Engineer: A phenylalanine stands out on one strand of the site, on the glycine cleavage system H protein from Phenylobacterium zucineum. Our binder is a 70-residue helical miniprotein.

The target sequence is: MRFTKDHEWVALDGDVATIGITAHAAEQLGDVVFVEVPEVGRQVKAGDAFAVVESVKAASDVYAPVTGEVVEANEALSGAPETVNAEPEAGGWFAKVRVADPAELDGLMDKAAYDAFVANS

The starting binder is: SEEEERERQYERHVRIMNRILRRMENGGADESVLDNFEKLIRMVMRKYGRTEELDELYERALELKERARQ

Modelled complex:
Amino acid sequence: MRFTKDHEWVALDGDVATIGITAHAAEQLGDVVFVEVPEVGRQVKAGDAFAVVESVKAASDVYAPVTGEVVEANEALSGAPETVNAEPEAGGWFAKVRVADPAELDGLMDKAAYDAFVANS
Amino acid sequence: SEEEERERQYERHVRIMNRILRRMENGGADESVLDNFEKLIRMVMRKYGRTEELDELYERALELKERARQ
């Protein structure tokens, strides 16, 4: 699992990356009340805002950590946004992207680096 | 300061809500998304009070919900 400085996680299986927000991000947001997931078929570049998560405390874009095509979106979050709080790094996933350039993952943090980043924030 | 942070969060709420609302106005949205969006606006209004921006967003959200029921 890889991590961004914007608190996204990435889990790669073959050439498909599953993407969500970290447990830390979900905790900082508090109770999530609204989620917008990307449309399937959308082409994204690393750094694009491609989803939204909102609580009363904060509104946040979710940025694509990789370049590719959205091949699956977690439509269940639209009706049950609290899933992001309950299972941020499991059932609370936002989208799956078929990765165009797997070298982009080399620039992301591993768990130890992400934990250090959070601790120093 | 706390007041500067509160204002920054308010402005982010409004900016992102406007972007979402415009997308839904152009492309549609299902009933559960619109219900959650209306709930979000009402909860933000509870925190920040009634403002011209939030009233406008709320009215536009209600218009979308009405359109989706037809």
């Amino acid at each position: 699992m890889r991590f961004t400085k914007d608190h996204e996680w990435v889990a790669l299986d073959g050439d498909v990356a599953t993407i969500g927000i970290t447990a830390h991000a979900a905790e900082q947001l508090g109770d999530v009340v609204f989620v917008e997931v990307p449309e399937v078929g959308r082409q994204v570049k690393a750094g694009d805002a491609f989803a939204v998560v909102e609580s009363v405390k904060a509104a946040s874009d979710v940025y694509a950590p990789v370049t590719g095509e959205v091949v699956e979106a977690n439509e269940a979050l639209s009706g049950a946004p609290e899933t992001v709080n309950a299972e941020p790094e499991a059932g609370g996933w936002f989208a799956k992207v078929r990765v165009a350039d797997p070298a982009e993952l080399d620039g992301l943090m591993d768990k130890a680096a992400y934990d250090a980043f959070v601790a120093n924030s | 300061s706390e007041e500067e942070e509160r204002e920054r969060q308010y402005e982010r709420h409004v900016r992102i809500m406007n972007r979402i609302l415009r997308r839904m106005e152009n492309g549609g949205a299902d009933e559960s998304v619109l219900d959650n969006f209306e709930k979000l606006i009402r909860m933000v209004m509870r925190k920040y009070g009634r403002t011209e921006e939030l009233d406008e967003l709320y009215e536009r959200a209600l218009e979308l919900k009405e359109r989706a029921r037809q």

Analyst: That is the target's F34, flanked by the valines V33 and V35, with the acidic E36 just beyond. Every structure and binding outcome here comes from computation, not experiment.

Engineer: The binder's M43, on helix 2, rests against the target's V33 and V56. With M43->L, would predicted binding get stronger?

Analyst: Yes, it would, and this mutant becomes the current lead. Leucine keeps the contact with V56, though not with V33. Being less flexible than methionine, it may give up less freedom on binding.

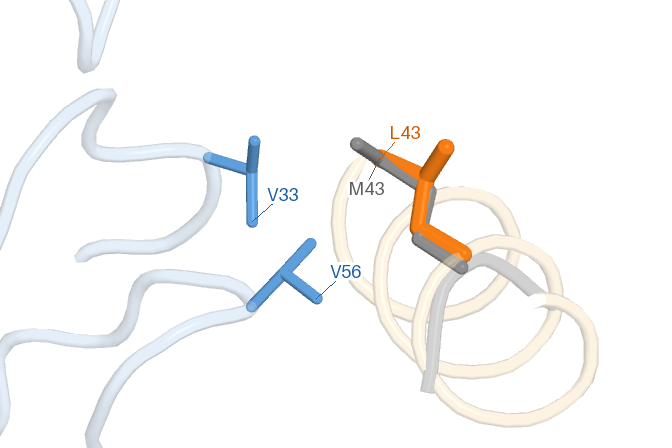
M43->L beside target V33 and V56, with the old side chain gray, the new one orange and target residues blue. Throughout, dashed lines are the polar contacts of just the one model drawn; only those that persist from model to model count as bonds in the text.

Engineer: The binder's G27, on helix 1, has no lasting contact with the target. What does G27->K do to predicted affinity?

Analyst: It raises it, so K27 is carried forward. The lysine forms a salt bridge with the target's E39, which probably extends the interface to a charge that glycine cannot reach.

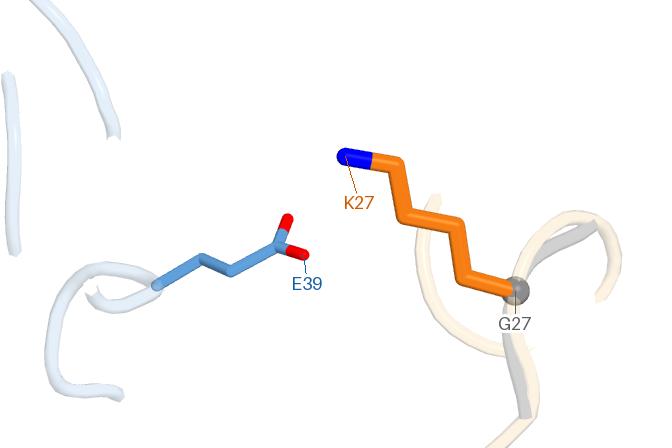
G27->K with target E39.

Engineer: Next come V33->Q, N36->A, L43->V and K47->L, all on binder helix 2. The binder's V33 touches target F34, N36 hydrogen-bonds to the backbone of target S78, and L43 and K47 meet target V56. Is this mutant expected to retain less affinity than the current lead?

Analyst: Yes, far less, so the lead stands. A36 touches F34 but cannot make the side-chain hydrogen bond. V43 still meets V56, while Q33 and L47 only graze the target. The binder's H13 also loses its hold on V56, and its L40 loses target V33. The damage is too widespread to assign to one substitution.

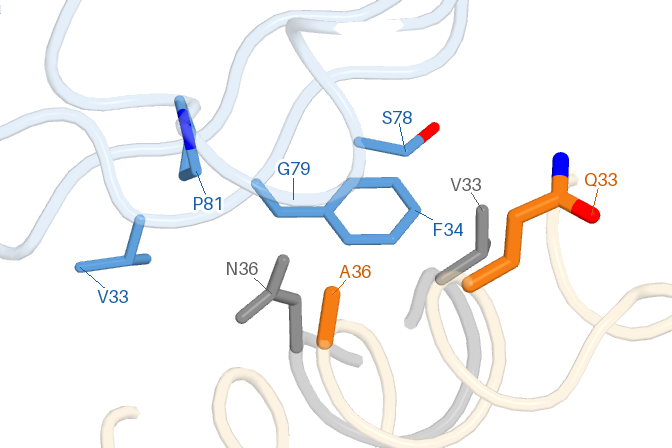
N36->A and V33->Q with target V33, F34, S78, G79 and P81.

Engineer: Take K47->L alone, replacing the binder lysine that lies against target V56. Should it bind worse than the current lead?

Analyst: Yes, it is predicted to bind worse and is dropped. Leucine still touches V56, so the contacts don't explain the loss. Lysine's polar tip may suit this loop, where backbone groups are available.

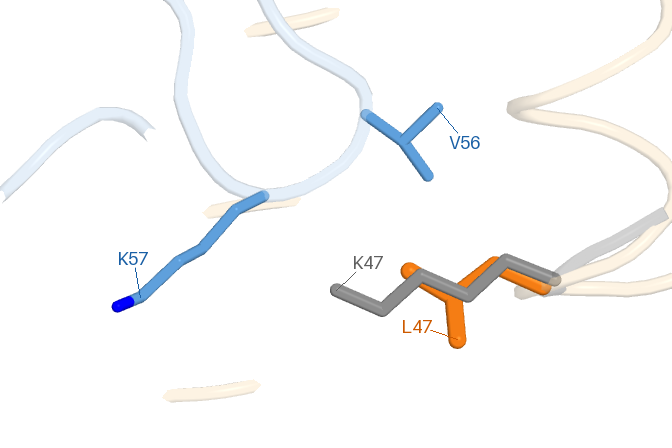
K47->L with target V56 and K57.

Engineer: Now Q9->R, R19->H, V33->I and K47->R. The binder's Q9 brushes target K57, A58 and A59, R19 makes a salt bridge with target D61, and V33 and K47 touch target F34 and V56 respectively. Would modelled binding get stronger?

Analyst: No, it would weaken sharply, and the lead stays. The mutant cannot be placed reliably on the target, so there are no new contacts to read. Shorter, mostly neutral histidine is plausibly a poor partner for D61, but it is not tested alone.

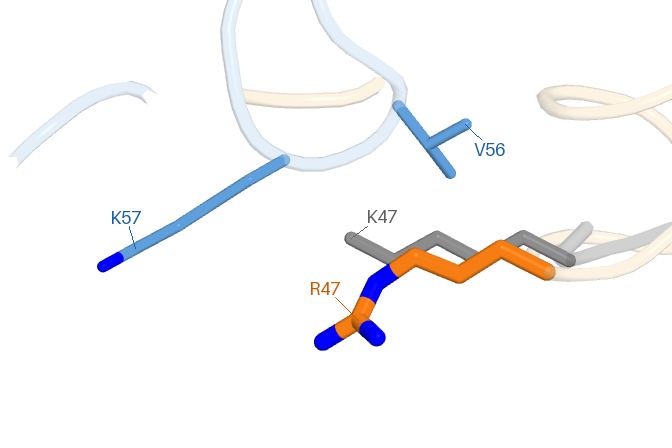
K47->R, overlaid on the current lead's pose, with target V56 and K57.

Engineer: What do R12->F, I16->V, R19->N and L40->Y do to predicted affinity? The binder's R12 touches target A59, I16 covers V52, A59 and S60, R19 pairs with D61, and L40 lies across the target's V33, F34 and E54.

Analyst: They reduce it greatly, and none is kept. The binding position is again uncertain. Losing the charge opposite D61 or crowding the interface with aromatic rings could each contribute.

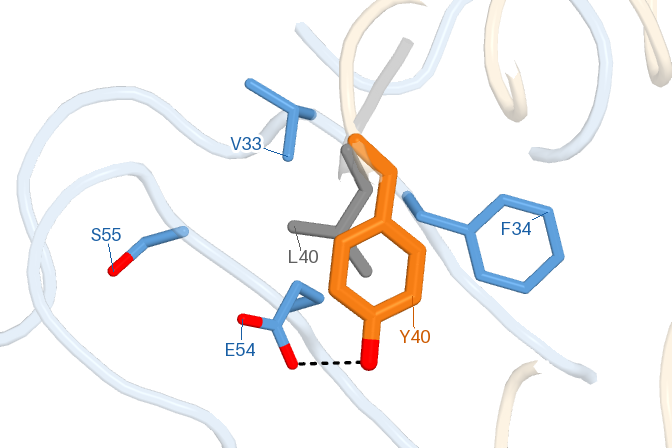
L40->Y with target V33, F34, E54 and S55.

Engineer: Consider I16->V by itself, where the binder's isoleucine spans target V52, A59 and S60. Is it expected to retain less affinity than the current lead?

Analyst: Yes, it retains less, so I16 stays. Valine reaches only A59. With one carbon fewer, it probably leaves this patch underfilled.

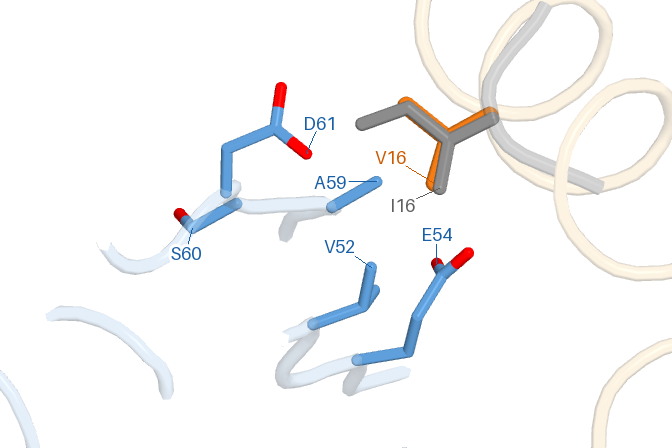
I16->V with target V52, E54, A59, S60 and D61.

Engineer: And V33->Q alone, at the binder valine that touches target F34? Should that bind worse than the current lead?

Analyst: No, it is predicted to bind better and becomes the lead. Glutamine still lies against F34. The binder's K39 gains contact with target V33, while its L40 loses F34, so a small shift of helix 2 may be responsible. A substitution from a poorly performing group can thus help on its own.

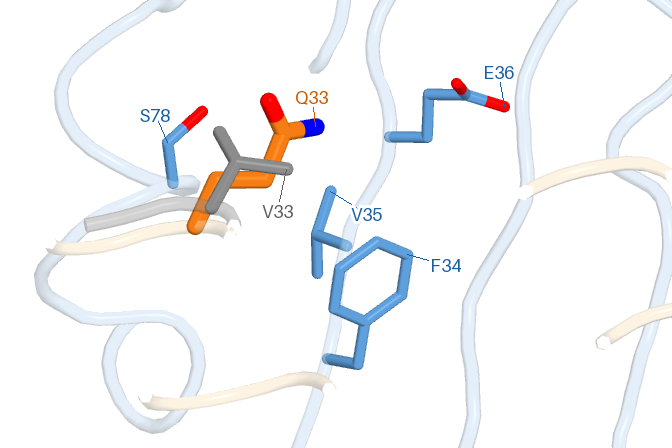
V33->Q with target F34, V35, E36 and S78.

Engineer: Next are Q9->K, I16->M, R23->H and L40->K. The binder's Q9 grazes target K57, I16 covers V52, A59 and S60, R23 forms a salt bridge with E36, and L40 touches the target's V33 and E54. Would predicted binding get stronger?

Analyst: No, it would be much weaker, with no dependable placement, and the lead is unchanged. H23 probably gives up the salt bridge, and K40 may bury a charge beside a valine, but their effects cannot be separated from the rest.

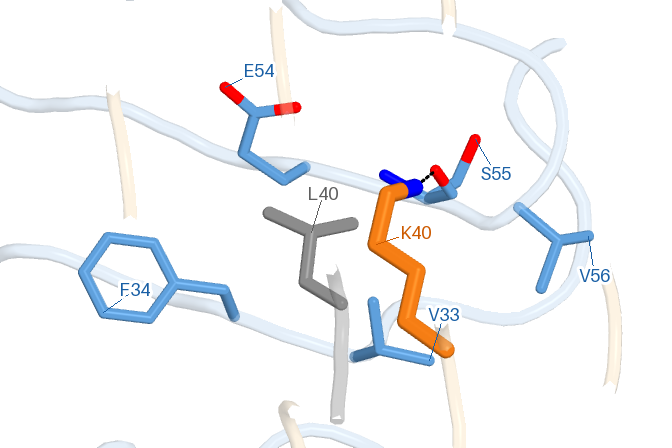
L40->K with target V33, F34, E54, S55 and V56.

Engineer: The binder's R12 leans on target A59. What does R12->N do to computed affinity?

Analyst: It leaves it about the same, so R12 remains. Asparagine hydrogen-bonds to the backbone of A59, apparently an even trade for arginine's contact.

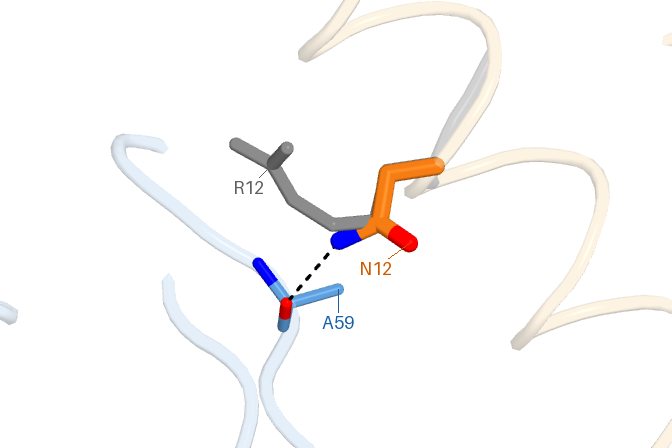
R12->N with target A59.

Engineer: Now I16->L, I20->S, R42->N and V44->L. The binder's I16 covers target V52, A59 and S60, and I20 touches target F34 and V52. Its R42 and V44 make no persistent contact. Is this mutant expected to retain less affinity than the current lead?

Analyst: No, it holds more, and all four substitutions go forward. L16 keeps A59 and S60, while S20 stays against F34 and hydrogen-bonds to E36. N42 remains clear of the target, and L44 just brushes V56. The binder's M24 now meets F34, and its Q33 touches target S78 and bonds to the backbone of target V35. Smaller serine may let the helices settle closer around the ring, though no substitution can be credited individually.

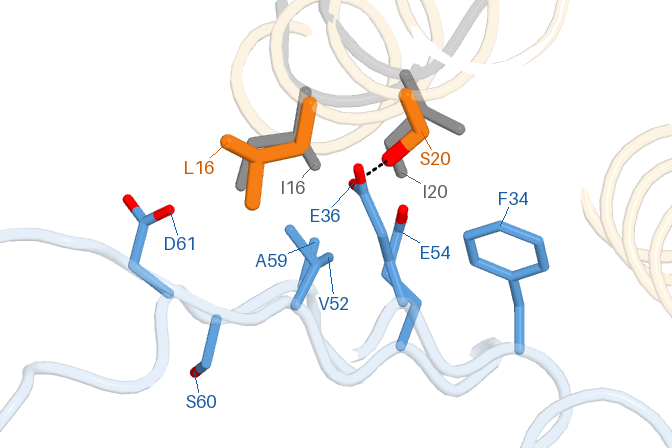
I16->L and I20->S with target F34, E36, V52, A59 and S60.

Engineer: In this lead, the binder's R12 still rests on target A59. Should R12->N bind worse in this background?

Analyst: No, the prediction is about the same as the lead, which keeps R12. Asparagine again bonds to the A59 backbone, suggesting that a positive charge is dispensable here.

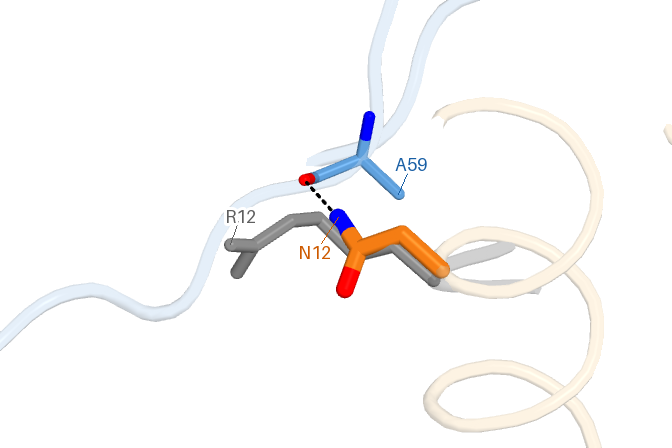
R12->N with target A59.

Engineer: The binder's E63, on helix 3, makes no regular contact with the target. With E63->A, would modelled binding get stronger?

Analyst: No, it would stay about the same, and the substitution is not kept. Alanine makes no contact either, which probably explains the indifference.

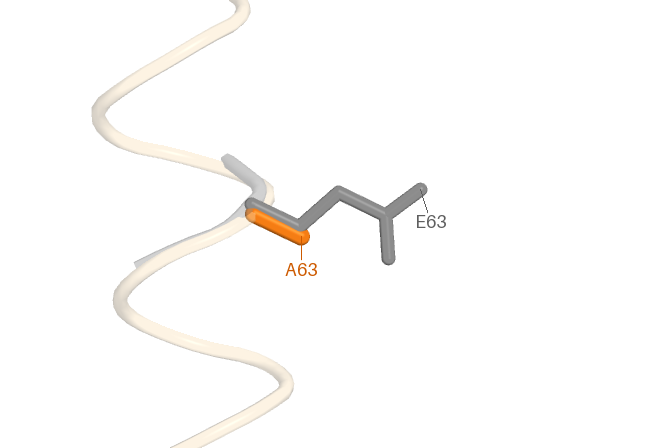
E63->A, with no target residue near enough to draw.

Engineer: What do I41->A, Y48->F and E66->R do to predicted affinity? The binder's I41 and Y48 are on helix 2 and E66 is on helix 3, none in sustained contact with the target.

Analyst: They leave it essentially alone, so the lead stands. The replacements also stay off the interface. That tells us little about their effect on the binder's own stability.

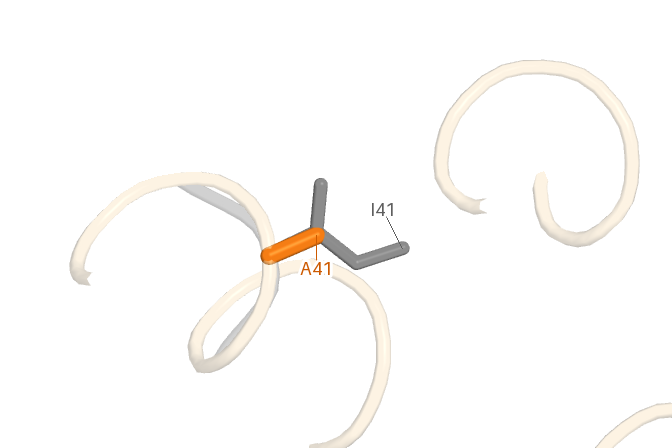
I41->A, with no target residue close enough to show.

Engineer: Next are R15->E, L16->S, S20->R and Q33->M. The binder's R15 has no stable target partner, and L16 touches target A59 and S60. Its S20 and Q33 both meet target F34 and hydrogen-bond to E36 and the V35 backbone respectively. Is less affinity expected than for the current lead?

Analyst: Yes, much less, and the mutant is set aside. No trustworthy complex emerges. Serine may underfill position 16, arginine may crowd F34, and methionine lacks glutamine's hydrogen-bonding amide, but these are inferences about a combined change.

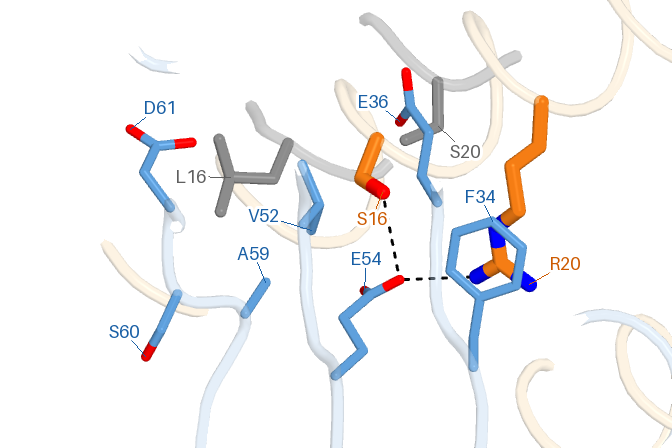
L16->S and S20->R with target F34, E36, V52, A59 and S60.

Engineer: The binder's K65, on helix 3, does not engage the target. Should K65->L bind worse than the current lead?

Analyst: No, it is predicted to bind about equally, and K65 stays. Leucine finds no target partner either, consistent with this helix lying away from the site.

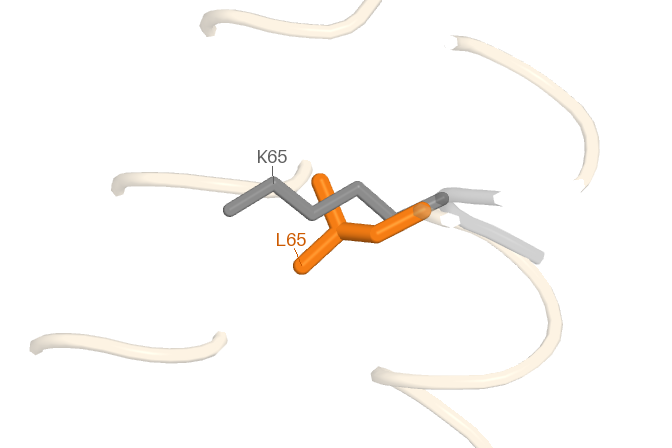
K65->L, with no target residue within drawing range.

Engineer: Now Q9->I, V14->I and D30->P. The binder's Q9 only skims target K57, while V14 on helix 1 and D30 in a loop have no lasting target contact. Would predicted binding get stronger?

Analyst: Yes, it would, making this the current lead. I9 still skims K57, and I14 and P30 stay off the target. The binder's H13 moves its backbone hydrogen bond from target V56 to S55. These contacts don't really explain the gain. Proline might stiffen the loop, or the isoleucines might steady helix 1.

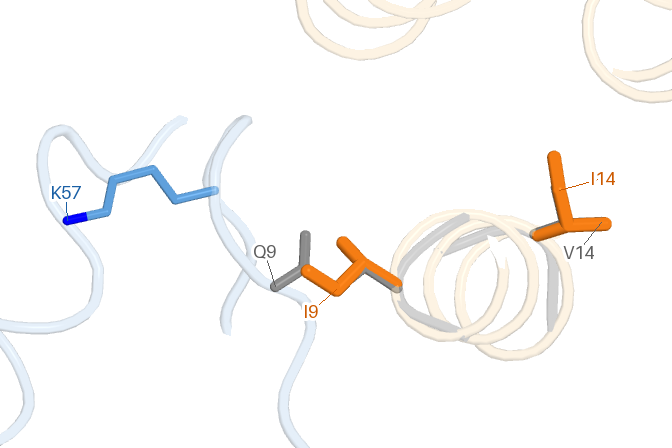
Q9->I and V14->I with target K57.

Engineer: What do L16->A, R23->K, F37->S and L43->Q do to predicted affinity? The binder's L16 touches target A59 and S60, R23 makes salt bridges with E36 and E39, F37 lies against F34, and L43 meets the target's V33 and V56.

Analyst: They reduce it severely, so the lead holds. A16 and S37 hardly reach the target, Q43 keeps only V56, and K23 retains the salt bridge to E36 but not E39. The binder's R12 loses its packing against A59, and its K47 loses a hydrogen bond to the V56 backbone. Its H13 gains a bond to target E54 and its M17 reaches F34, but these apparently cannot offset so much lost nonpolar contact.

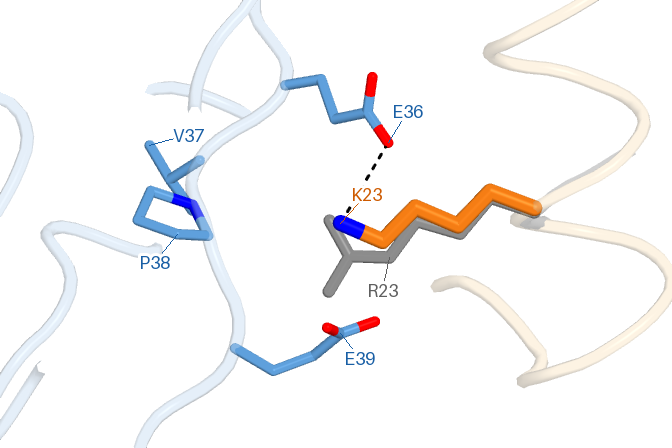
R23->K with target E36, V37, P38 and E39.

Engineer: Which design is best overall?

Analyst: The lead that combines M43->L, G27->K, V33->Q, I16->L, I20->S, R42->N, V44->L, Q9->I, V14->I and D30->P. It is predicted to bind far better than the start, with a confidently modelled interface.

Its sequence is: SEEEERERIYERHIRLMNRSLRRMENKGAPESQLDNFEKLINLLMRKYGRTEELDELYERALELKERARQ

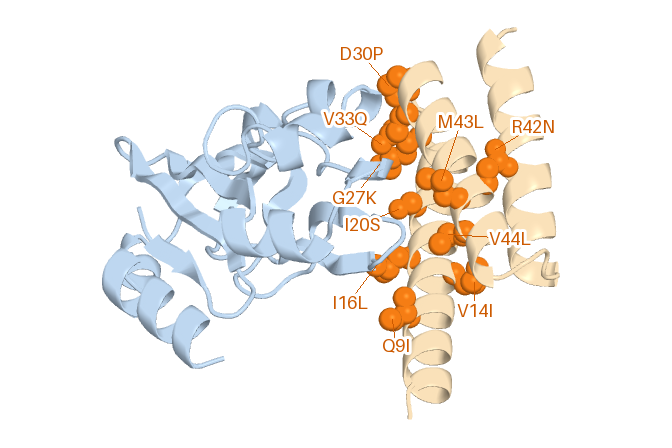
The whole final complex, with the target pale blue, the binder pale orange and side chains that differ from the start as orange spheres.

Engineer: So what does this target want from a binder?

Analyst: The predictions favor surrounding target F34 with a mixture of side chains: the binder's nonpolar M24 and F37, plus a small S20 and a longer Q33 that also hydrogen-bond to target E36 and the V35 backbone. They favor leucine-sized groups at binder position 16, against target A59 and S60, and at 40 and 43, against target V33 and V56.

The best-predicted design also sets positive charges opposite the target's acids, with R19 facing D61, R23 facing E36 and E39, and K27 facing E39. The binder's H13, N36 and K47 bond to target loop and helix backbone, and position 12 accepts arginine or asparagine.

The predictions argue against shrinking binder position 16 or putting leucine at 47. Disrupting salt bridges, or placing a charge or an aromatic ring at 40, also looks risky, though that evidence comes only from combined substitutions. The changes tried on helix 3 offer no predicted gain.